# Designing a minibinder for a DNA primase/nucleoside triphosphatase C-terminal domain-containing protein

Target sequence: MQKAIAEYRAQNDWFGHFLEDKCELGASFRESSSSLYQAYRNYCIDTNEYIRSTTDFYSALENAGFKRINPKGKRFFAGLQLKTDDGDFEEFLG

Starting minibinder: SNMSPLEKIKMMLRFLARKNRVQLLFFARFLKRQAAKYGKSAYGRLAERIGERLEDLLERLYGDDDDEDDEDGDDDKLKKIEDFIDSLQ

Structure prediction before any mutation:
């Protein structure tokens, strides 16, 4: 897993930056394709980066070794999930 | 301190529903982690129930779209989320 991340950072930083900053890797993880792309778009807006197409983004996921899966007919990628920042939620709830 | 955990969760849900669906998904997952942290307490059971049902709802509403989306989340989807929030007790 870390080998794939390092390799992408060395060759093409736009996907590697997103992967390192917003995703966590794990063999049991999965994340929906639409949530991944929306998070990617939000990341690009926040970092003032050019937003690549869904085709380019999903190809980058496959090239990095994350496989498409379709549980219950819904499209996911296996091997990763989006990071979350629980601090703001915890502060609000008290 | 005069708001119940349920009232706070509902307030956060209403706020996030107007922001974007990724933040709402993050909150659902946060609630499931809270349920694991607090176990069988009243709060833990509440967090589990809401977190599981919310994530399930979001997967049904948004799980089929890989492309640019239906932007605007469509008024129907927002209404379904608001109805879900209002049904919580």
């Amino acid at each position: 897993m870390q080998k794939a991340i390092a390799e992408y950072r060395a060759q093409n930083d736009w996907f590697g930056h997103f992967l390192e900053d917003k995703c966590e890797l794990g063999a049991s993880f999965r994340e929906s394709s639409s949530s991944l792309y929306q998070a990617y778009r939000n990341y690009c807006i926040d970092t003032n980066e050019y937003i690549r197409s869904t085709t380019d983004f999903y190809s980058a996921l496959e090239n990095a070794g994350f496989k498409r899966i379709n549980p219950k007919g819904k499209r996911f990628f296996a091997g990763l999930q989006l990071k979350t920042d629980d601090g703001d939620f915890e502060e609000f709830l008290g | 301190s005069n708001m119940s955990p349920l009232e706070k969760i509902k307030m956060m849900l209403r706020f996030l529903a107007r922001k974007n669906r990724v933040q709402l998904l993050f909150f659902a997952r946060f609630l499931k982690r809270q349920a694991a942290k607090y176990g069988k307490s009243a709060y833990g059971r509440l967090a589990e129930r809401i977190g599981e049902r919310l994530e399930d709802l979001l997967e049904r509403l948004y799980g089929d779209d890989d492309d640019e989306d239906d932007e605007d989340g469509d008024d129907d989807k927002l209404k379904k989320i608001e109805d879900f929030i209002d049904s919580l007790q």

Every structure and binding outcome here comes from prediction, and nothing was measured.

## 1. M12Q and R60K

How does the starting design fare with M12Q in helix 1 and R60K in helix 3?

Result: The variant ranks lower, with no reliable binding pose. Binder M12 lay against target F89 and F92, whereas R60 only grazed target K74. Polar glutamine probably suits those aromatic rings less than methionine does, though neither mutation is tested alone. The starting design remains the parent.

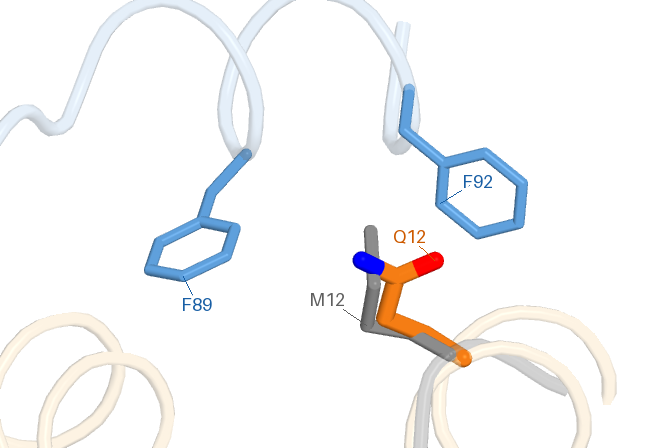
M12Q beside target F89 and F92, with the variant overlaid on the parent's pose (old side chain gray, new orange, target residues blue). Only one of the repeated predictions is pictured each time, with dashes for its possible hydrogen bonds; the text goes by what most predictions agree on, which may be fewer bonds.

## 2. F26Y and E59P

What follows from F26Y in helix 2 together with E59P in helix 3?

Result: This pair ranks lower and yields no trustworthy pose. Binder F26 rested on target L82, T84 and F89, and binder E59 on target K74. Tyrosine's hydroxyl may be hard to bury, and proline may disrupt helix 3, so either could be responsible.

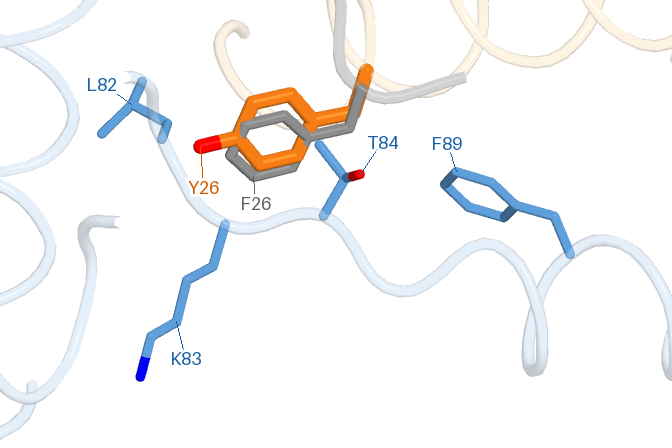
F26Y with target L82, K83, T84 and F89.

## 3. E59L

How does E59L in helix 3 compare with the parent?

Result: It ranks higher and becomes the parent. The glutamate lay against target K74, while the leucine meets target F76, and binder D64 now contacts K74. A nonpolar side chain plausibly makes a better partner for the F76 ring.

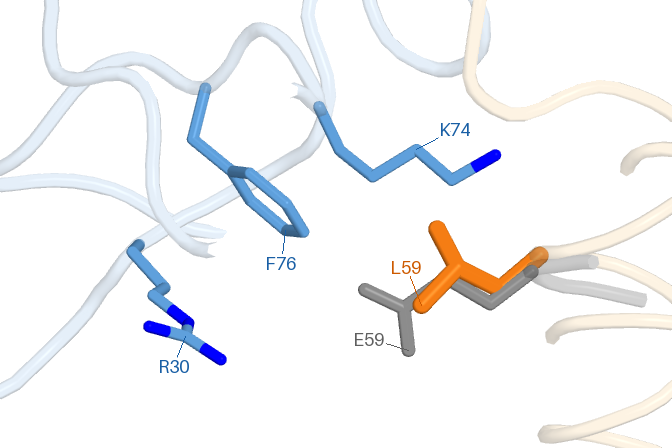
E59L with target R30, K74 and F76.

## 4. M11A and D65T

What happens with M11A in helix 1 and D65T in the loop after helix 3?

Result: The variant ranks far higher, and both mutations are carried forward. Binder M11 sat against target F92, which alanine hardly reaches. D65 had no consistent partner, and threonine only brushes target S33, S34 and R75. Nearby, binder G63 gains a backbone-to-backbone hydrogen bond with target R75, while binder D64 leaves target K74. The loop may settle better, but the gain cannot be assigned to either mutation.

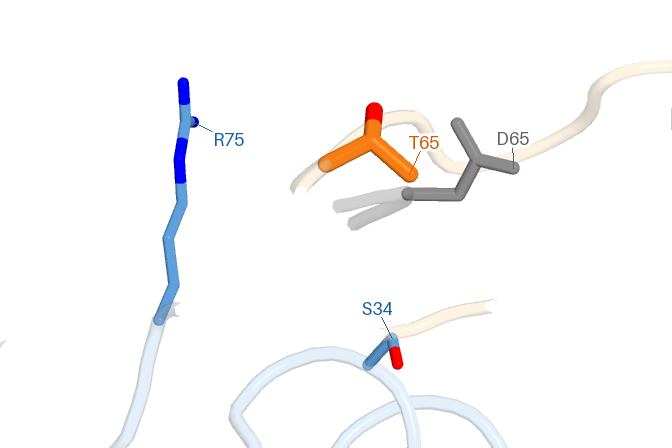
D65T with target S34 and R75.

## 5. F27L, R29K, F30L and D67T

Where does a variant land with F27L, R29K and F30L in helix 2, plus D67T in the loop?

Result: It ranks far lower, without a dependable pose. Binder F27 covered target F89 and L93, and binder F30 covered target D86, F89, E90 and L93. Binder R29 formed a salt bridge with target E31, while D67 only skimmed target T54. Leucines may fill less of this surface than the rings did, although the mutations cannot be separated.

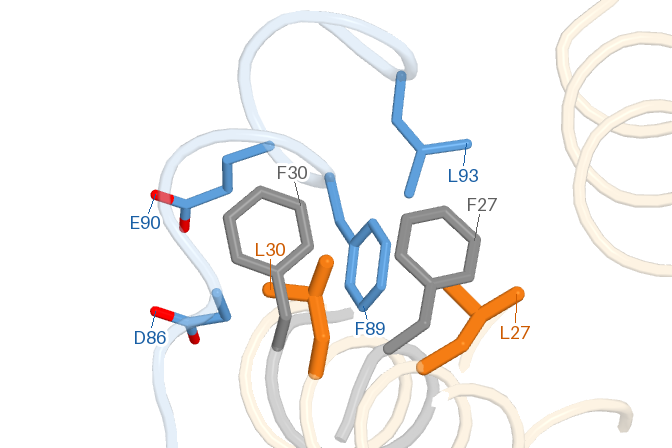
F30L and F27L with target D86, F89, E90 and L93.

## 6. F15I and F26N

What is the effect of F15I in helix 1 combined with F26N in helix 2?

Result: The design ranks far lower, and no convincing pose emerges. Binder F15 had no regular target contact, but F26 nestled against target L82, K83, T84 and F89. Small, polar asparagine is the likelier cause, since it cannot replace the ring's broad nonpolar face.

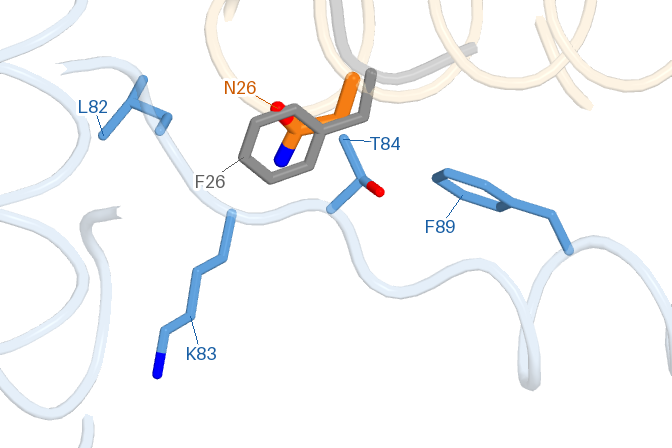
F26N with target L82, K83, T84 and F89.

## 7. F15I, R21Q, Q23A and D67G

How does F15I fare alongside R21Q and Q23A in helix 2 and D67G in the loop?

Result: This combination ranks higher and is the new parent. Binder R21 hydrogen-bonded to the backbone of target S34 and lay against target Q38. Q21 bonds to both S34 and S35 and keeps the Q38 contact. Binder position 67 trades a faint touch on target T54 for a backbone hydrogen bond to target Y58, perhaps helped by glycine's flexibility.

Binder N20, V22 and D64 also gain contacts, with target Q38, S35 and R75 respectively. Binder position 15 still has no regular partner, and position 23 still just grazes target F89. The added hydrogen bonds may explain the gain, but no single mutation can claim it.

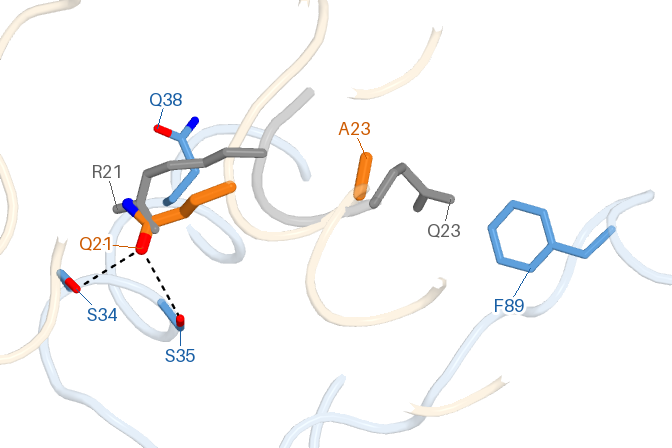
R21Q and Q23A with target S34, S35, Q38 and F89.

## 8. N20S, F30V, D66E and E71D

What comes of F30V in helix 2 with the loop mutations N20S, D66E and E71D?

Result: The variant ranks far lower. Binder V30 keeps target D86 and F89 but loses E90 and L93, and binder S20 scarcely reaches target Q38. Binder D66 engaged target S33, Y58, R68 and R75, whereas E66 retains only the R75 salt bridge. Salt bridges from binder E71 to target R41 and from binder K37 to target E90 also disappear. Side-chain length seems to matter even when charge is conserved, though the losses come together.

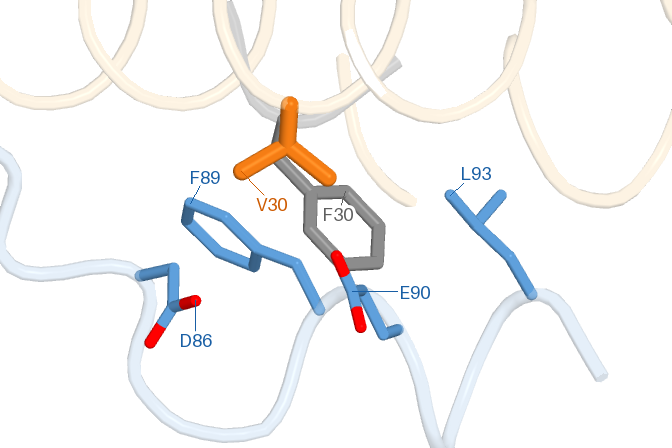
F30V with target D86, F89, E90 and L93.

## 9. V22Y and R33H

How do V22Y and R33H, both in helix 2, affect the design?

Result: Together they rank far lower, leaving no reliable pose. Binder V22 fitted against target S35, Q38 and A39, where tyrosine may be too bulky. Binder R33 formed a salt bridge with target D86, which the shorter, mostly neutral histidine is unlikely to keep. Either could account for the drop.

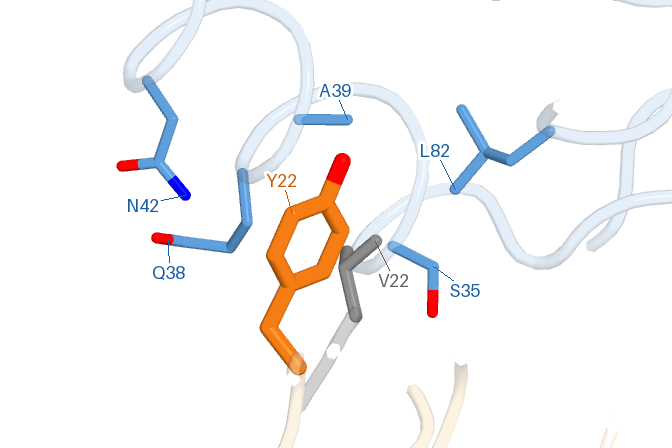
V22Y with target S35, Q38, A39, N42 and L82.

## 10. Q21T

What does Q21T in helix 2 do on its own?

Result: It ranks far lower. Binder Q21 hydrogen-bonded to target S34 and S35 and lay against Q38, but threonine, probably too short, holds no consistent contact. Binder N20 and V22 lose target Q38 and S35 respectively. The loop also rearranges: binder G63 bonds to target K74 in place of R75, and binder D64 picks up target S33 and S34, evidently without compensating.

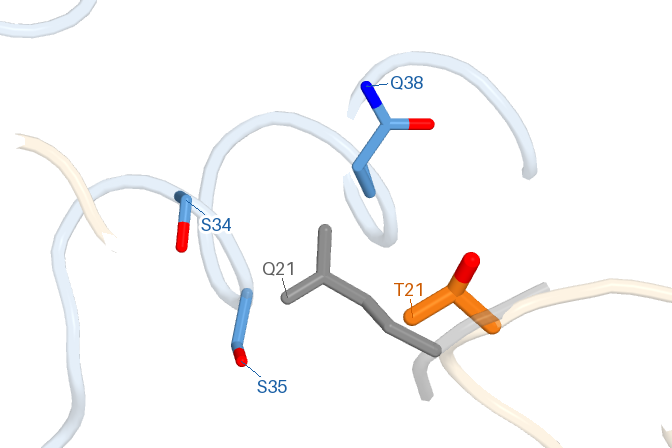
Q21T with target S34, S35 and Q38.

## 11. N20S and L25A

How does N20S, in the loop before helix 2, fare when paired with L25A in that helix?

Result: The pair ranks far lower, with no credible pose. Binder N20 rested on target Q38, while L25 only brushed target E31 and S35. Serine nearly lost Q38 in variant 8, and alanine might weaken the binder's own packing. N20S is never tested alone, so its share is uncertain.

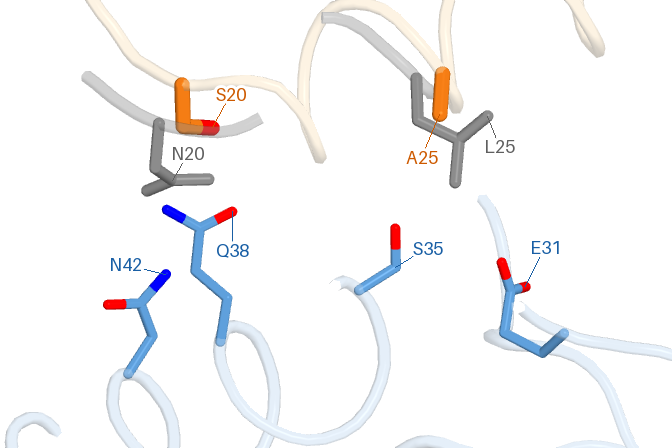
N20S and L25A with target E31, S35, Q38 and N42.

## 12. R29K, F30H, G63T and T65Q

What happens when R29K and F30H in helix 2 join G63T and T65Q in the loop?

Result: This variant ranks far lower. Binder K29 preserves the salt bridge to target E31. H30 adds a hydrogen bond to target D86 but gives up L93. T63 loses glycine's backbone bond to target R75, and Q65 loses threonine's faint contacts.

Binder A11 and D64 gain contacts with target F92 and R75, but binder N20, F26 and K37 lose target Q38, K83 and E90 respectively. The changes at positions 30 and 63 are plausible causes, though neither is isolated.

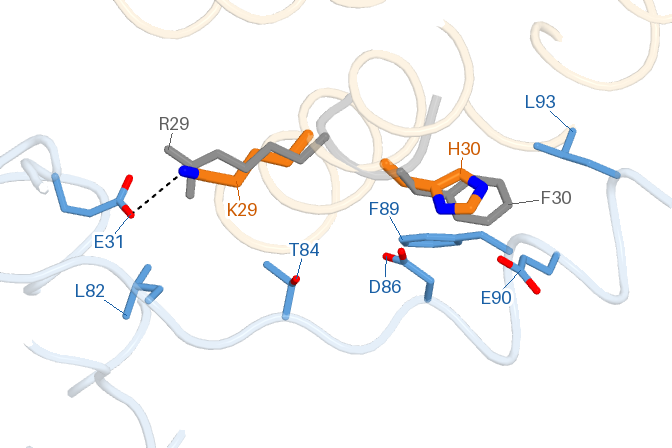
F30H and R29K with target E31, L82, T84, D86, F89, E90 and L93.

## 13. Q21K

How does the helix 2 mutation Q21K compare with the parent?

Result: Lysine ranks far lower and gives no dependable pose. Glutamine's amide can both donate and accept hydrogen bonds at target S34 and S35, whereas lysine only donates. Arginine bonded to S34 in earlier parents, so hydrogen-bond geometry is a likelier explanation than positive charge alone.

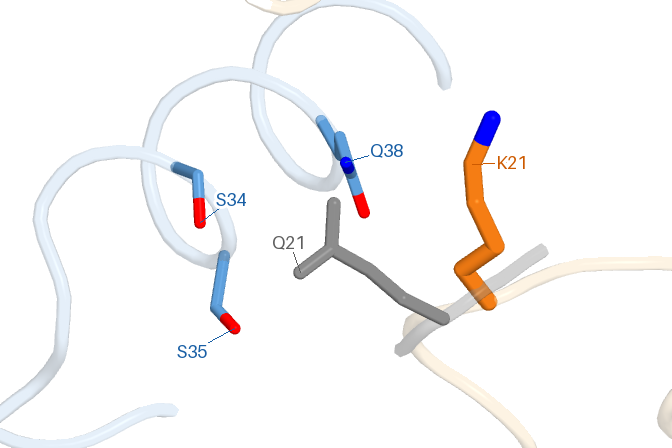
Q21K with target S34, S35 and Q38.

## 14. R29P

What follows from R29P in helix 2?

Result: The design ranks far lower, and its pose becomes uncertain. Proline cannot form the salt bridge that binder R29 made with target E31. It also lacks a backbone NH, so it may distort the helix carrying binder F26, F27 and F30.

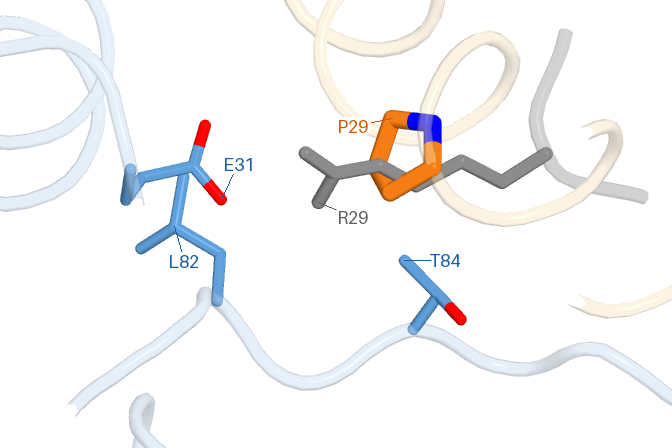
R29P with target E31, L82 and T84.

## 15. K37E and R60A

Where does K37E in helix 2, combined with R60A in helix 3, place the design?

Result: It ranks about level with the parent, which is retained. Binder E37 loses lysine's salt bridge to target E90, and A60 grazes target K74 just as arginine did. That bridge appears dispensable, unless the two mutations offset each other.

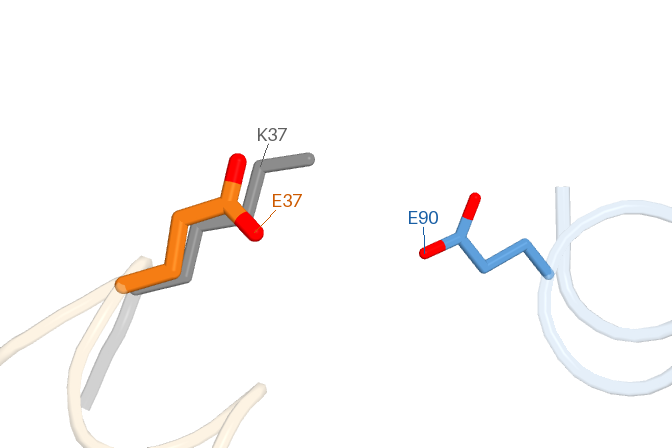
K37E with target E90.

## 16. G63Y

What is the effect of G63Y in the loop after helix 3?

Result: With tyrosine, the design ranks far lower and has no trustworthy pose. Binder G63 made a backbone-to-backbone hydrogen bond with target R75, a bond also lost with threonine in variant 12. This close approach probably needs glycine's small size or its backbone freedom.

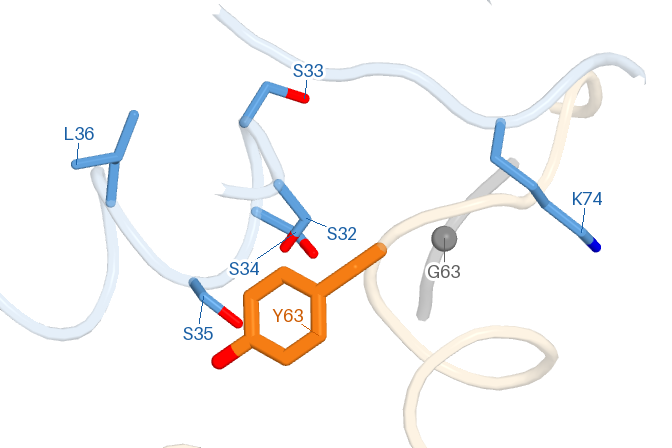
G63Y beside target S32, S33, S34, S35, L36 and K74, with the variant overlaid on the parent's pose.

## 17. L16K

How does L16K in helix 1 fare?

Result: The variant ranks lower. Lysine still lies against target F89, as leucine did, but binder Q21, F26 and K37 lose their contacts with target S35, K83 and E90 respectively. A charge beside this nonpolar patch may shift the binder slightly.

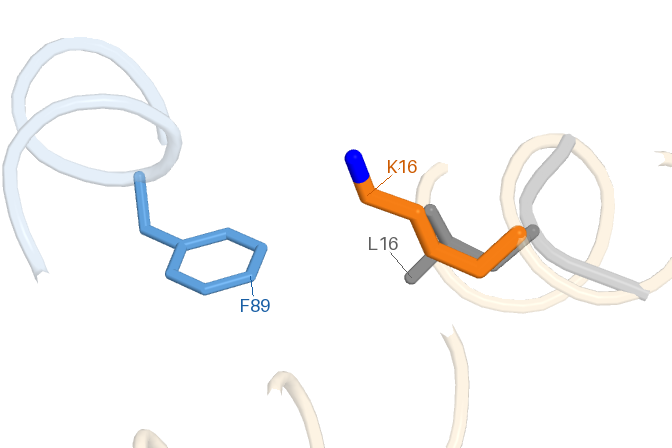
L16K with target F89.

## What this target wants from a binder

Variant 7 is the best overall, ranking far higher than the start with a confidently predicted interface. It carries M11A, F15I, R21Q, Q23A, E59L, D65T and D67G.

Final sequence: SNMSPLEKIKAMLRILARKNQVALLFFARFLKRQAAKYGKSAYGRLAERIGERLEDLLLRLYGDTDGEDDEDGDDDKLKKIEDFIDSLQ

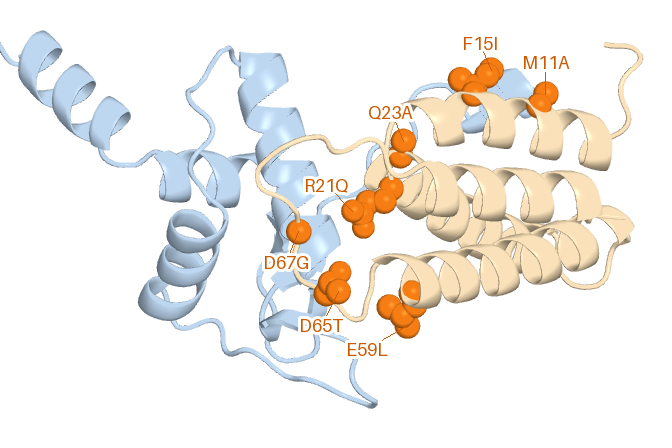
The final complex, with the target pale blue, the binder pale orange and side chains that differ from the start as orange spheres.

The predictions favor nonpolar cover over target L82, F89, F92 and L93, supplied by binder M12, L16, F26, F27 and F30, along with binder L59 against target F76. At target S34, S35 and Q38, they favor glutamine at binder position 21, flanked by N20 and a compact V22. In the binder's loop they favor glycine at position 63, bonded to the backbone of target R75.

The favored design also pairs charges: binder R29 and R33 with target E31 and D86, binder D66 with target R68 and R75, and binder E71 with target R41. Binder K37's bridge to target E90 seems optional.

The predictions disfavor proline in the contacting helices, charge at binder position 16, threonine or lysine at 21, and bulk at 63. Shrinking the binder's interface phenylalanines or making them more polar also looks unfavorable, though that evidence comes only from combined mutations.